User: The target is a DUF721 domain-containing protein from Bacteroidales, possibly just one domain of it, and the binder is a nanobody.

Target: MKEGKTKQIDELVDQVLRNMGLEQKFKEHEVCMIWPEVVGQMIASRTKSVRVMDGKLFVSFTSAVVRNEIMMVKEGLIRALNEKVGKEVVKEMIIN

Starting nanobody: DVQLQESGGGSVQAGGSLTLSCTASGLVSLIDYTGWYRQAPGKERELIATITSSGTIKYKDSVQGRFIITRDNTGDNTKSTVTLQMNRLKPEDTAVYYCNTWIASQGLLTWGQGTRVTVSS

The predicted pose of the binder on its target:
């Protein structure tokens, strides 16, 4: 039973991060993990990488069409990602 | 960055075996963990196995004892291959299987493109 947090972060991954002393990275990791759920399978399958550092979300794509589409909706995506993790983790999205 | 390539998917009869491979290149020395996930039609992607840089392994209960995750150290330092040996396959194991890697120092999660596994009864 997880209040205020997305249940998409598996307890197994959380334990791995704790064992490595990386608890501070939990929310950043969570944002990266829920990316497929927020954008849907079509966009997710064309996402090459997802990186979160210092409130900035860096994403890259294998398709220029997908990249351009995401650029048009980036503010809405930021809101959706933060809502899913229950915290304002992403302040800016940078699309390569 | 990290580049991932999965291979080894295919069709097999129930009770059979398949071995999937996830080969990473790029920032491979910085990888903190590699995970295997699967997604059946209409379902969310679920984590089934992980292996850390230190060699700690964990499995989801539904695959424990049937699936074996290993890291192959026989390549050069520019590549890392993680395999998933899947034994005693069941029709419910039918899914697209994905690997990912996490580099905490870079805040970087990288996904593979997926490889399809079909298990027929």
């Amino acid at each position: 039973m997880k209040e205020g947090k997305t249940k998409q972060i598996d307890e197994l991954v959380d334990q791995v991060l704790r064992n490595m002393g990386l608890e501070q990275k939990f929310k950043e990791h969570e944002v990266c993990m829920i990316w497929p759920e927020v954008v849907g399978q079509m966009i997710a399958s064309r996402t090459k990488s997802v990186r979160v550092m210092d409130g900035k979300l860096f994403v890259s794509f294998t398709s220029a069409v997908v990249r351009n589409e995401i650029m048009m909706v980036k503010e809405g995506l930021i809101r959706a990602l933060n809502e899913k993790v229950g915290k304002e983790v992403v302040k800016e999205m940078i699309i390569n | 960055d990290v580049q991932l390539q999965e291979s080894g998917g295919g069709s097999v009869q129930a009770g059979g075996s398949l071995t999937l491979s996830c080969t990473a290149s790029g920032l491979v020395s910085l990888i903190d963990y590699t995970g295997w996930y699967r997604q059946a039609p209409g379902k969310e992607r679920e984590l089934i196995a992980t292996i850390t840089s230190s060699g700690t392994i964990k499995y989801k209960d539904s695959v424990q004892g049937r699936f074996i995750i290993t890291r192959d150290n026989t390549g050069d330092n520019t590549k890392s291959t993680v395999t998933l040996q899947m034994n005693r396959l069941k029709p419910e194991d039918t899914a697209v299987y994905y690997c990912n890697t996490w580099i905490a120092s870079q805040g970087l999660l990288t996904w593979g493109q997926g490889t399809r596994v079909t298990v027929s009864s």

Where does the nanobody sit?

Reply: It covers a helical surface that includes target L12, V16, M20, H29 and M33, and its CDR3 loop runs along the target strand from V50 to V52. Numbering is sequential along each chain, not by an antibody scheme. All structures and binding effects here are model predictions, not experimental findings.

User: The starting nanobody is the baseline, and every replacement is in the binder. What does S105Y/L108V do? In CDR3, S105 grazes target M53 and L108 rests against target R51.

Reply: It is expected to hurt. No reliable pose emerges, so new contacts are unknown. Shorter valine may miss the aliphatic stem of R51, though the bulky tyrosine could also be responsible.

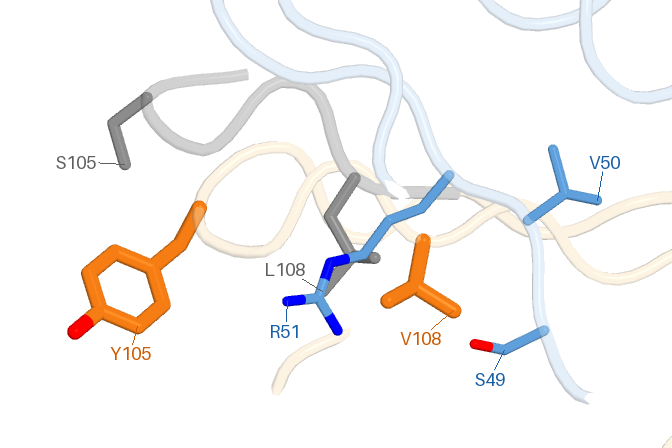
S105Y/L108V near target S49, V50 and R51, with old side chains gray, new ones orange and target residues blue. In every panel, a dashed line is a polar contact in that particular model; only those that persist from model to model count as bonds in the text.

User: And D32V/S105T? D32, in CDR1, lies against target M20, and S105 brushes M53.

Reply: The calculation disfavors it and leaves its placement uncertain. Both new side chains branch next to the backbone, which might strain the loops.

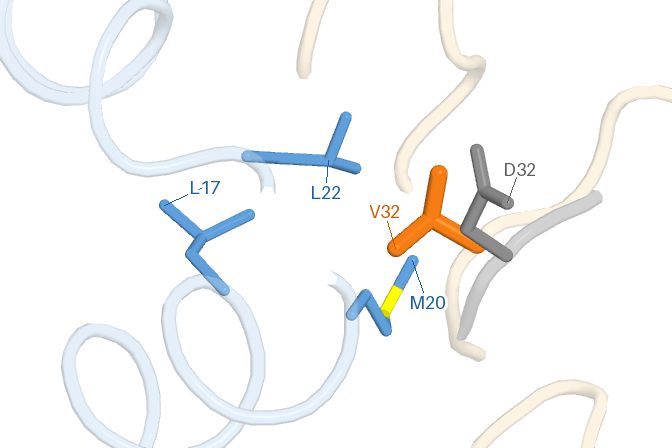
D32V, overlaid on the baseline pose, near target L17, M20 and L22.

User: What about T50P/Q106E? T50, in CDR2, just reaches target V16, while Q106 hydrogen-bonds to target R51, including through the backbone.

Reply: This variant is predicted to improve binding and becomes the baseline. P50 packs against target L12 and V16, and E106 keeps the backbone bond while forming a salt bridge with R51. Either the nonpolar contact or the charge pairing could account for the gain.

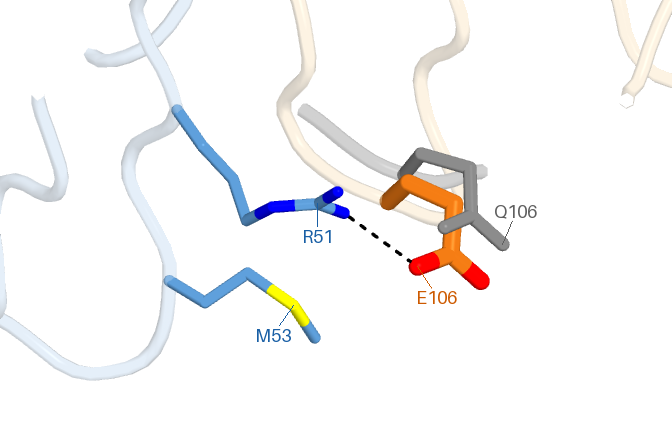
Q106E with target R51 and M53.

User: How does Y33S/W102D fare? Y33, in CDR1, packs against and hydrogen-bonds to target H29; W102, in CDR3, contacts H29 and C32.

Reply: It is expected to be a much weaker binder, with no dependable pose. Small polar side chains probably cannot replace the surface that two aromatic rings present to H29.

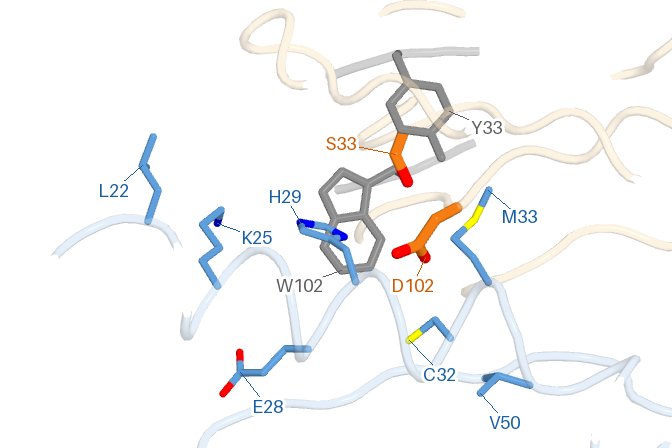
Y33S/W102D amid target K25, H29, C32 and M33.

User: Consider Y33I/L109Y. Y33 has those H29 contacts, and L109 sits against target C32 and M33, with a backbone hydrogen bond to V50.

Reply: The calculation strongly disfavors it and cannot place it confidently. Isoleucine has no hydroxyl to offer H29, and tyrosine may be too large for the leucine's niche.

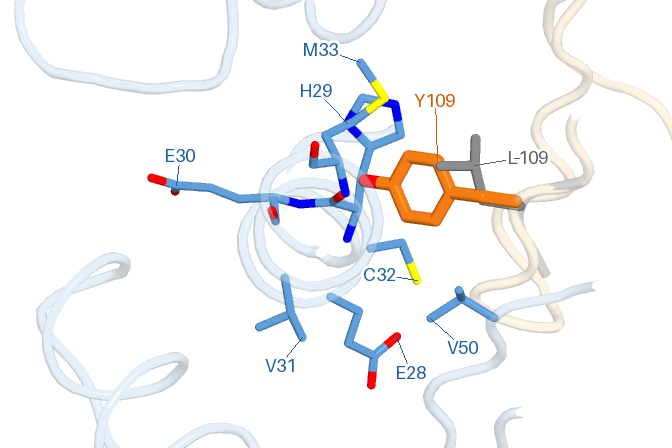
L109Y, overlaid on the baseline pose, near target C32, M33 and V50.

User: What happens with P50E/S105T? P50 contacts target L12 and V16, and S105 lightly touches M53.

Reply: Binding is predicted to be greatly impaired, and the pose is unresolved. Putting a charge against a nonpolar patch is a plausible cause, although S105T may contribute.

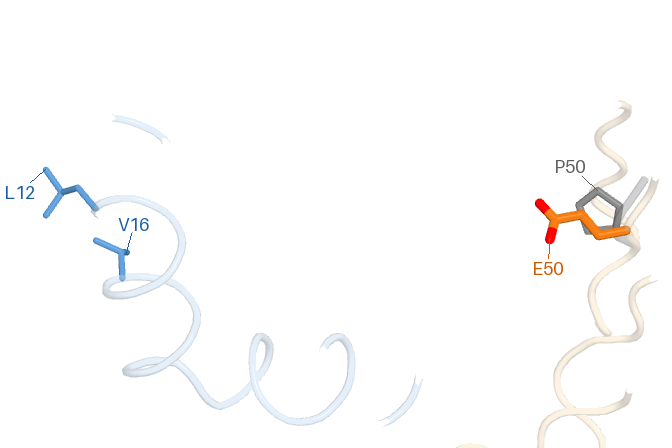
P50E beside target L12 and V16.

User: And E106L/G107S? E106 forms the salt bridge with target R51, and G107 pairs backbone to backbone with target V52.

Reply: This is expected to hurt, and no clear pose results. Leucine offers R51 no polar side chain, while serine may crowd the closely paired backbones.

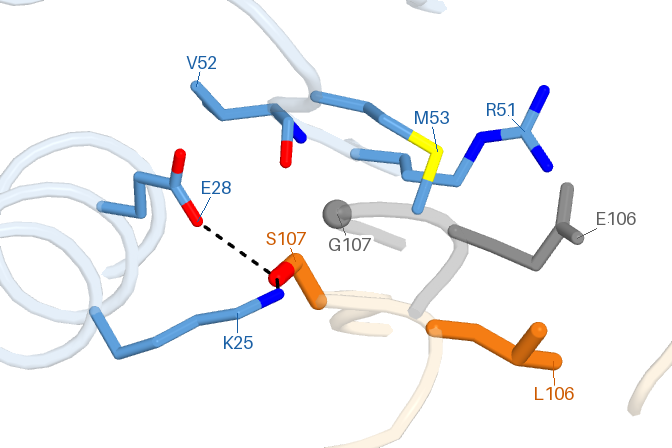
E106L/G107S along target R51, V52 and M53.

User: What of K58N/L108Y? K58, in CDR2, leans on target L12, and L108 on R51.

Reply: A much weaker binder is expected, without a trustworthy placement. Asparagine lacks lysine's long carbon chain, and a rigid ring may fit poorly beside R51.

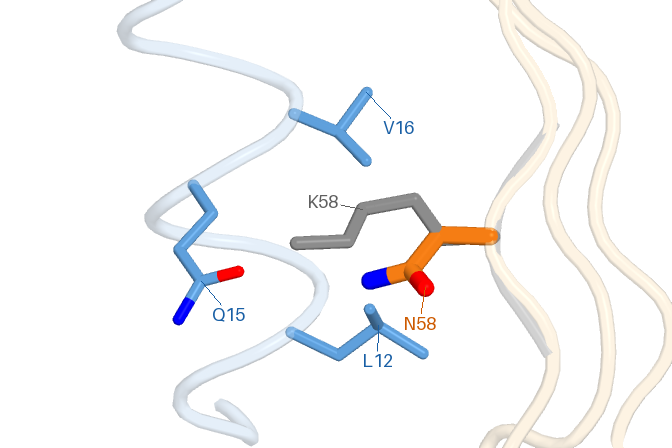
K58N, overlaid on the baseline pose, near target L12, Q15 and V16.

User: Suppose that replacement comes in T52V/L108Y instead. Binder T52, in CDR2, touches target M20, and L108 still meets R51.

Reply: Again the calculation strongly disfavors it, with no settled pose. Since T52V preserves shape, suspicion falls on the shared L108Y, though it never appears alone.

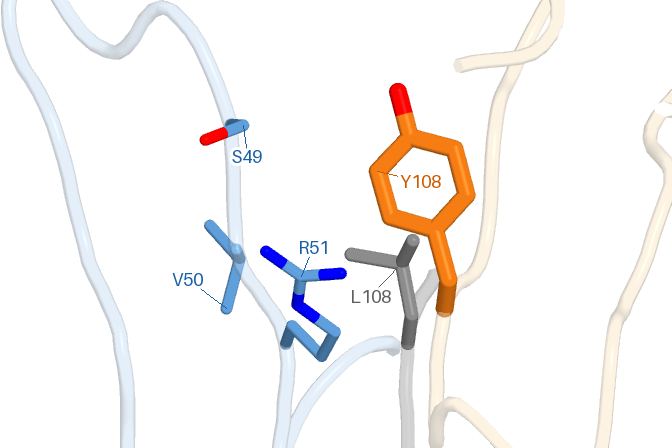
L108Y beside target S49, V50 and R51.

User: How about A104S/E106L? A104, in CDR3, contacts target L22, and E106 pairs with R51.

Reply: It is predicted to impair binding, and its position is uncertain. Serine brings a hydroxyl to a nonpolar contact, while leucine again removes a polar partner for R51.

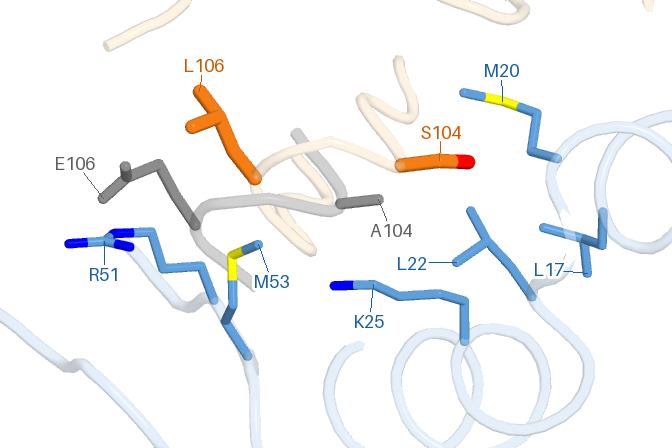
A104S/E106L with target L22, K25 and R51.

User: What does Y59I/L109N do? Y59, in CDR2, skims target L12, while L109 nestles against C32 and M33.

Reply: It is expected to hurt badly, leaving no credible pose. Y59 makes little contact, so a polar amide against cysteine and methionine seems the likelier problem.

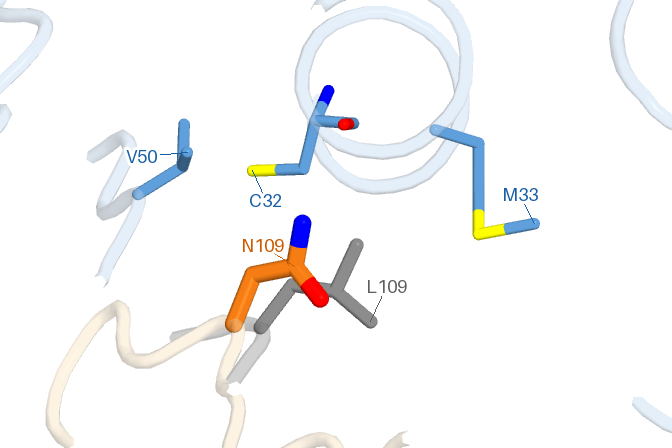
L109N, overlaid on the baseline pose, near target C32, M33 and V50.

User: And S105M/L108Q? S105 is at the edge of target M53, and L108 lies along R51.

Reply: The variant is strongly disfavored by the calculation, which finds no convincing arrangement. Glutamine may lose leucine's nonpolar fit, but the effect of methionine cannot be separated out.

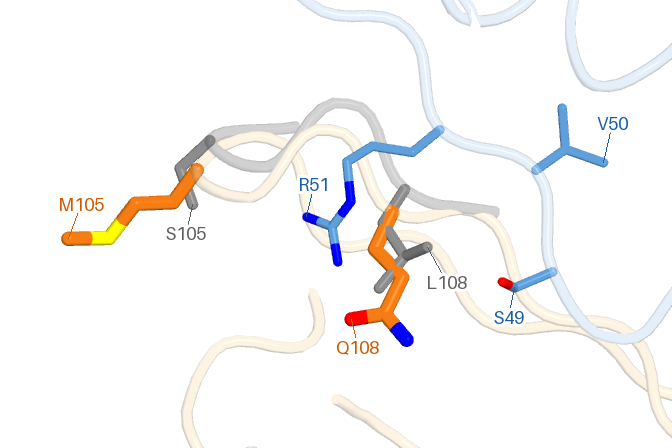
S105M/L108Q, overlaid on the baseline pose, near target S49, V50 and R51.

User: What about L108I/L109I? These leucines contact target R51 and the C32 and M33 pair, respectively.

Reply: It is expected to be a far weaker binder, with no reliable pose. Size and hydrophobicity are preserved, which suggests that side-chain shape matters at one or both positions.

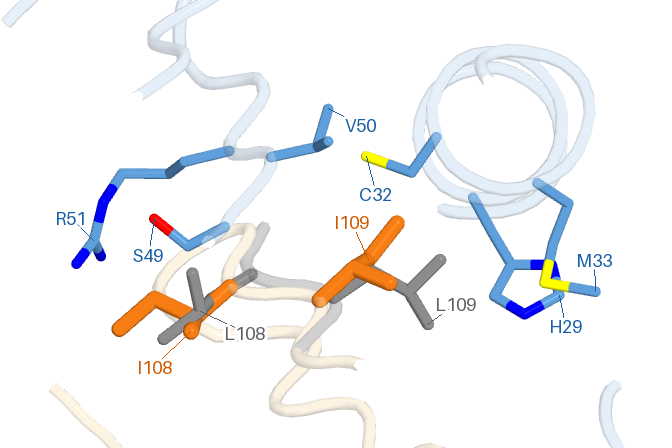
L108I/L109I, overlaid on the baseline pose, near target C32, M33 and R51.

User: How does D32V/W102L fare? In this baseline, D32 touches target M20 and L22, and W102 touches H29 and C32.

Reply: A large impairment of binding is predicted, and the placement is unclear. Leucine may not substitute for a flat ring against H29, though D32V also belongs to an earlier disfavored pair.

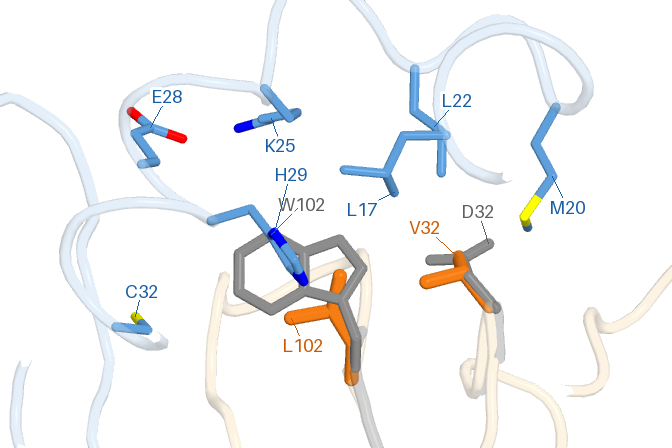
D32V/W102L, overlaid on the baseline pose, with target M20, L22, H29 and C32.

User: And W102Y/E106Q? W102 lies against target H29 and C32, and E106 has its salt bridge and backbone bond to R51.

Reply: The calculation favors it, so it becomes the baseline. Y102 keeps H29 and contacts target L17 instead of C32, while the restored Q106 only grazes R51 and M53. In the framework, binder R45 gains a hydrogen bond to target Q41, and W111 reaches target P36. The smaller ring may let the nanobody settle differently, and the salt bridge appears dispensable.

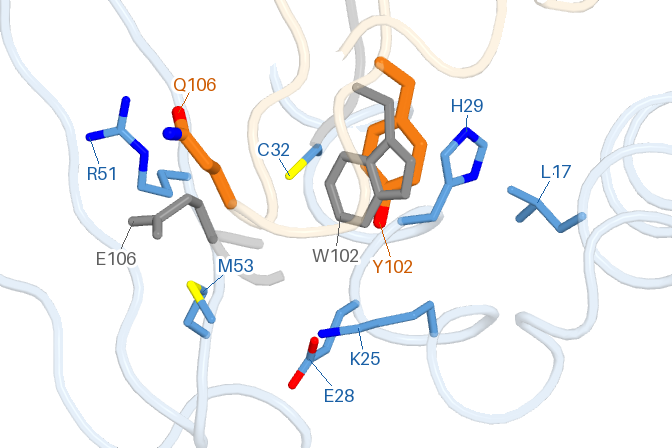
W102Y/E106Q with target L17, H29, C32 and R51.

User: What happens with D32N/P50I? D32 rests on target M20, and P50 now on V16.

Reply: This is expected to be a much stronger binder and is carried forward as the baseline. N32 and I50 keep the same partners, while binder T52 picks up target M20 and K58 picks up V16. The contacts alone hardly explain so large a gain. Removing a charge beside methionine could help, as could isoleucine's better fit in a beta strand.

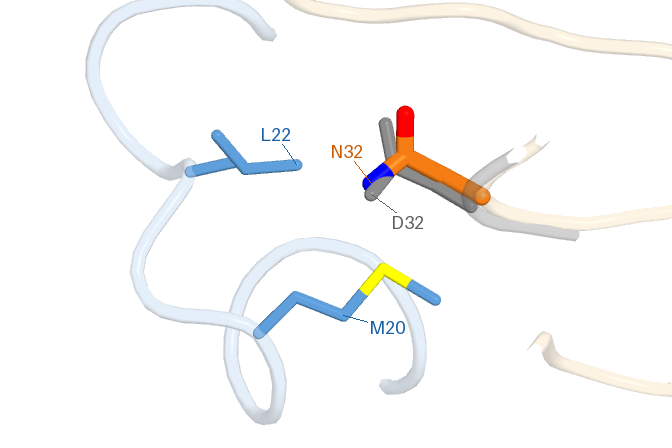
D32N beside target M20 and L22.

User: What of Y33F/Y102R? Y33 packs against target V13, L17 and H29 and hydrogen-bonds to H29; Y102 contacts L17 and H29.

Reply: It is predicted to impair binding severely, with no confident placement. Phenylalanine lacks the hydrogen-bonding hydroxyl, and arginine brings charge beside L17; either could be costly.

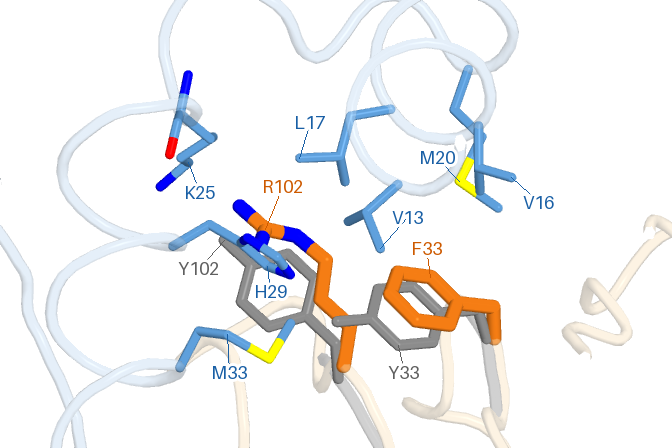
Y33F/Y102R, overlaid on the baseline pose, with target V13, L17 and H29.

User: And Y102S/G107L? Y102 covers target L17 and H29, and G107 bonds to the backbone of V52.

Reply: This is expected to hurt greatly, and the pose is undetermined. Serine gives up the ring's packing, and leucine may obstruct the strand pairing.

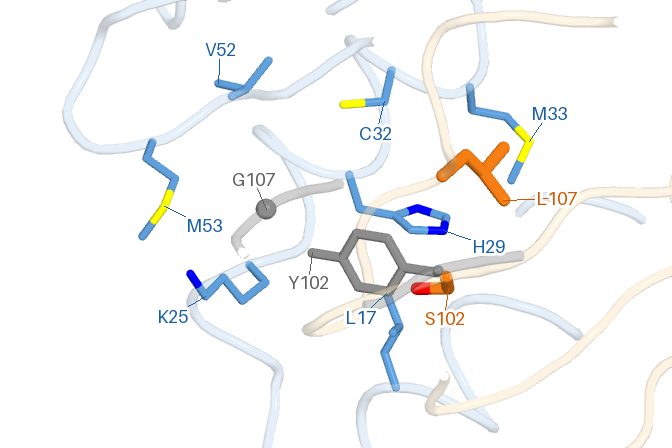
Y102S/G107L, overlaid on the baseline pose, near target L17, H29 and V52.

User: Which design comes out best overall?

Reply: The one carrying D32N/T50I/W102Y relative to the start. It is expected to be a much stronger binder than the starting nanobody, and its interface is modelled with confidence.

Final nanobody: DVQLQESGGGSVQAGGSLTLSCTASGLVSLINYTGWYRQAPGKERELIAIITSSGTIKYKDSVQGRFIITRDNTGDNTKSTVTLQMNRLKPEDTAVYYCNTYIASQGLLTWGQGTRVTVSS

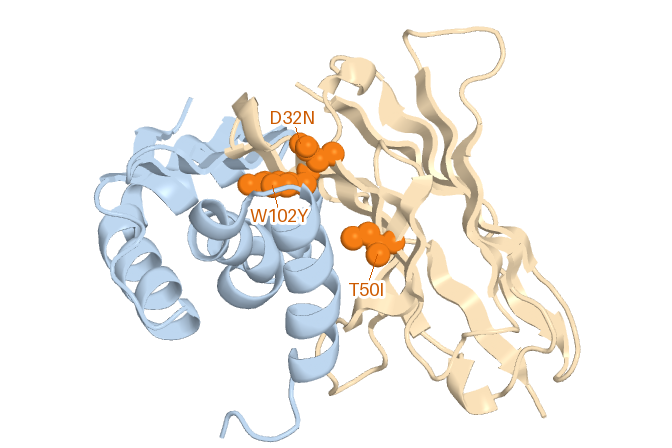
The whole final complex, with the target pale blue, the binder pale orange and side chains that differ from the start as orange spheres.

User: So what does this target want from a binder?

Reply: The predictions favor aromatic rings around target L17 and H29, best supplied by binder Y33, which also hydrogen-bonds to H29, and Y102. They favor nonpolar I50 against target V16 and neutral, polar N32 beside M20, with binder L47, T52 and K58 adding packing along that helix.

At the target strand, they favor keeping binder G107 and L109 bonded to the backbone of V52 and V50. Leucine suits both 108, against R51, and 109, against C32 and M33. Position 106 accommodates glutamine or glutamate, and framework Y37 and W111 help cover target M33.

Disfavored variants carry a charge at 50, a nonaromatic residue at 102, valine at 32, leucine at 106, or any tested replacement of Y33, S105, G107, L108 or L109. Because replacements always come in pairs, these individual preferences remain inferences.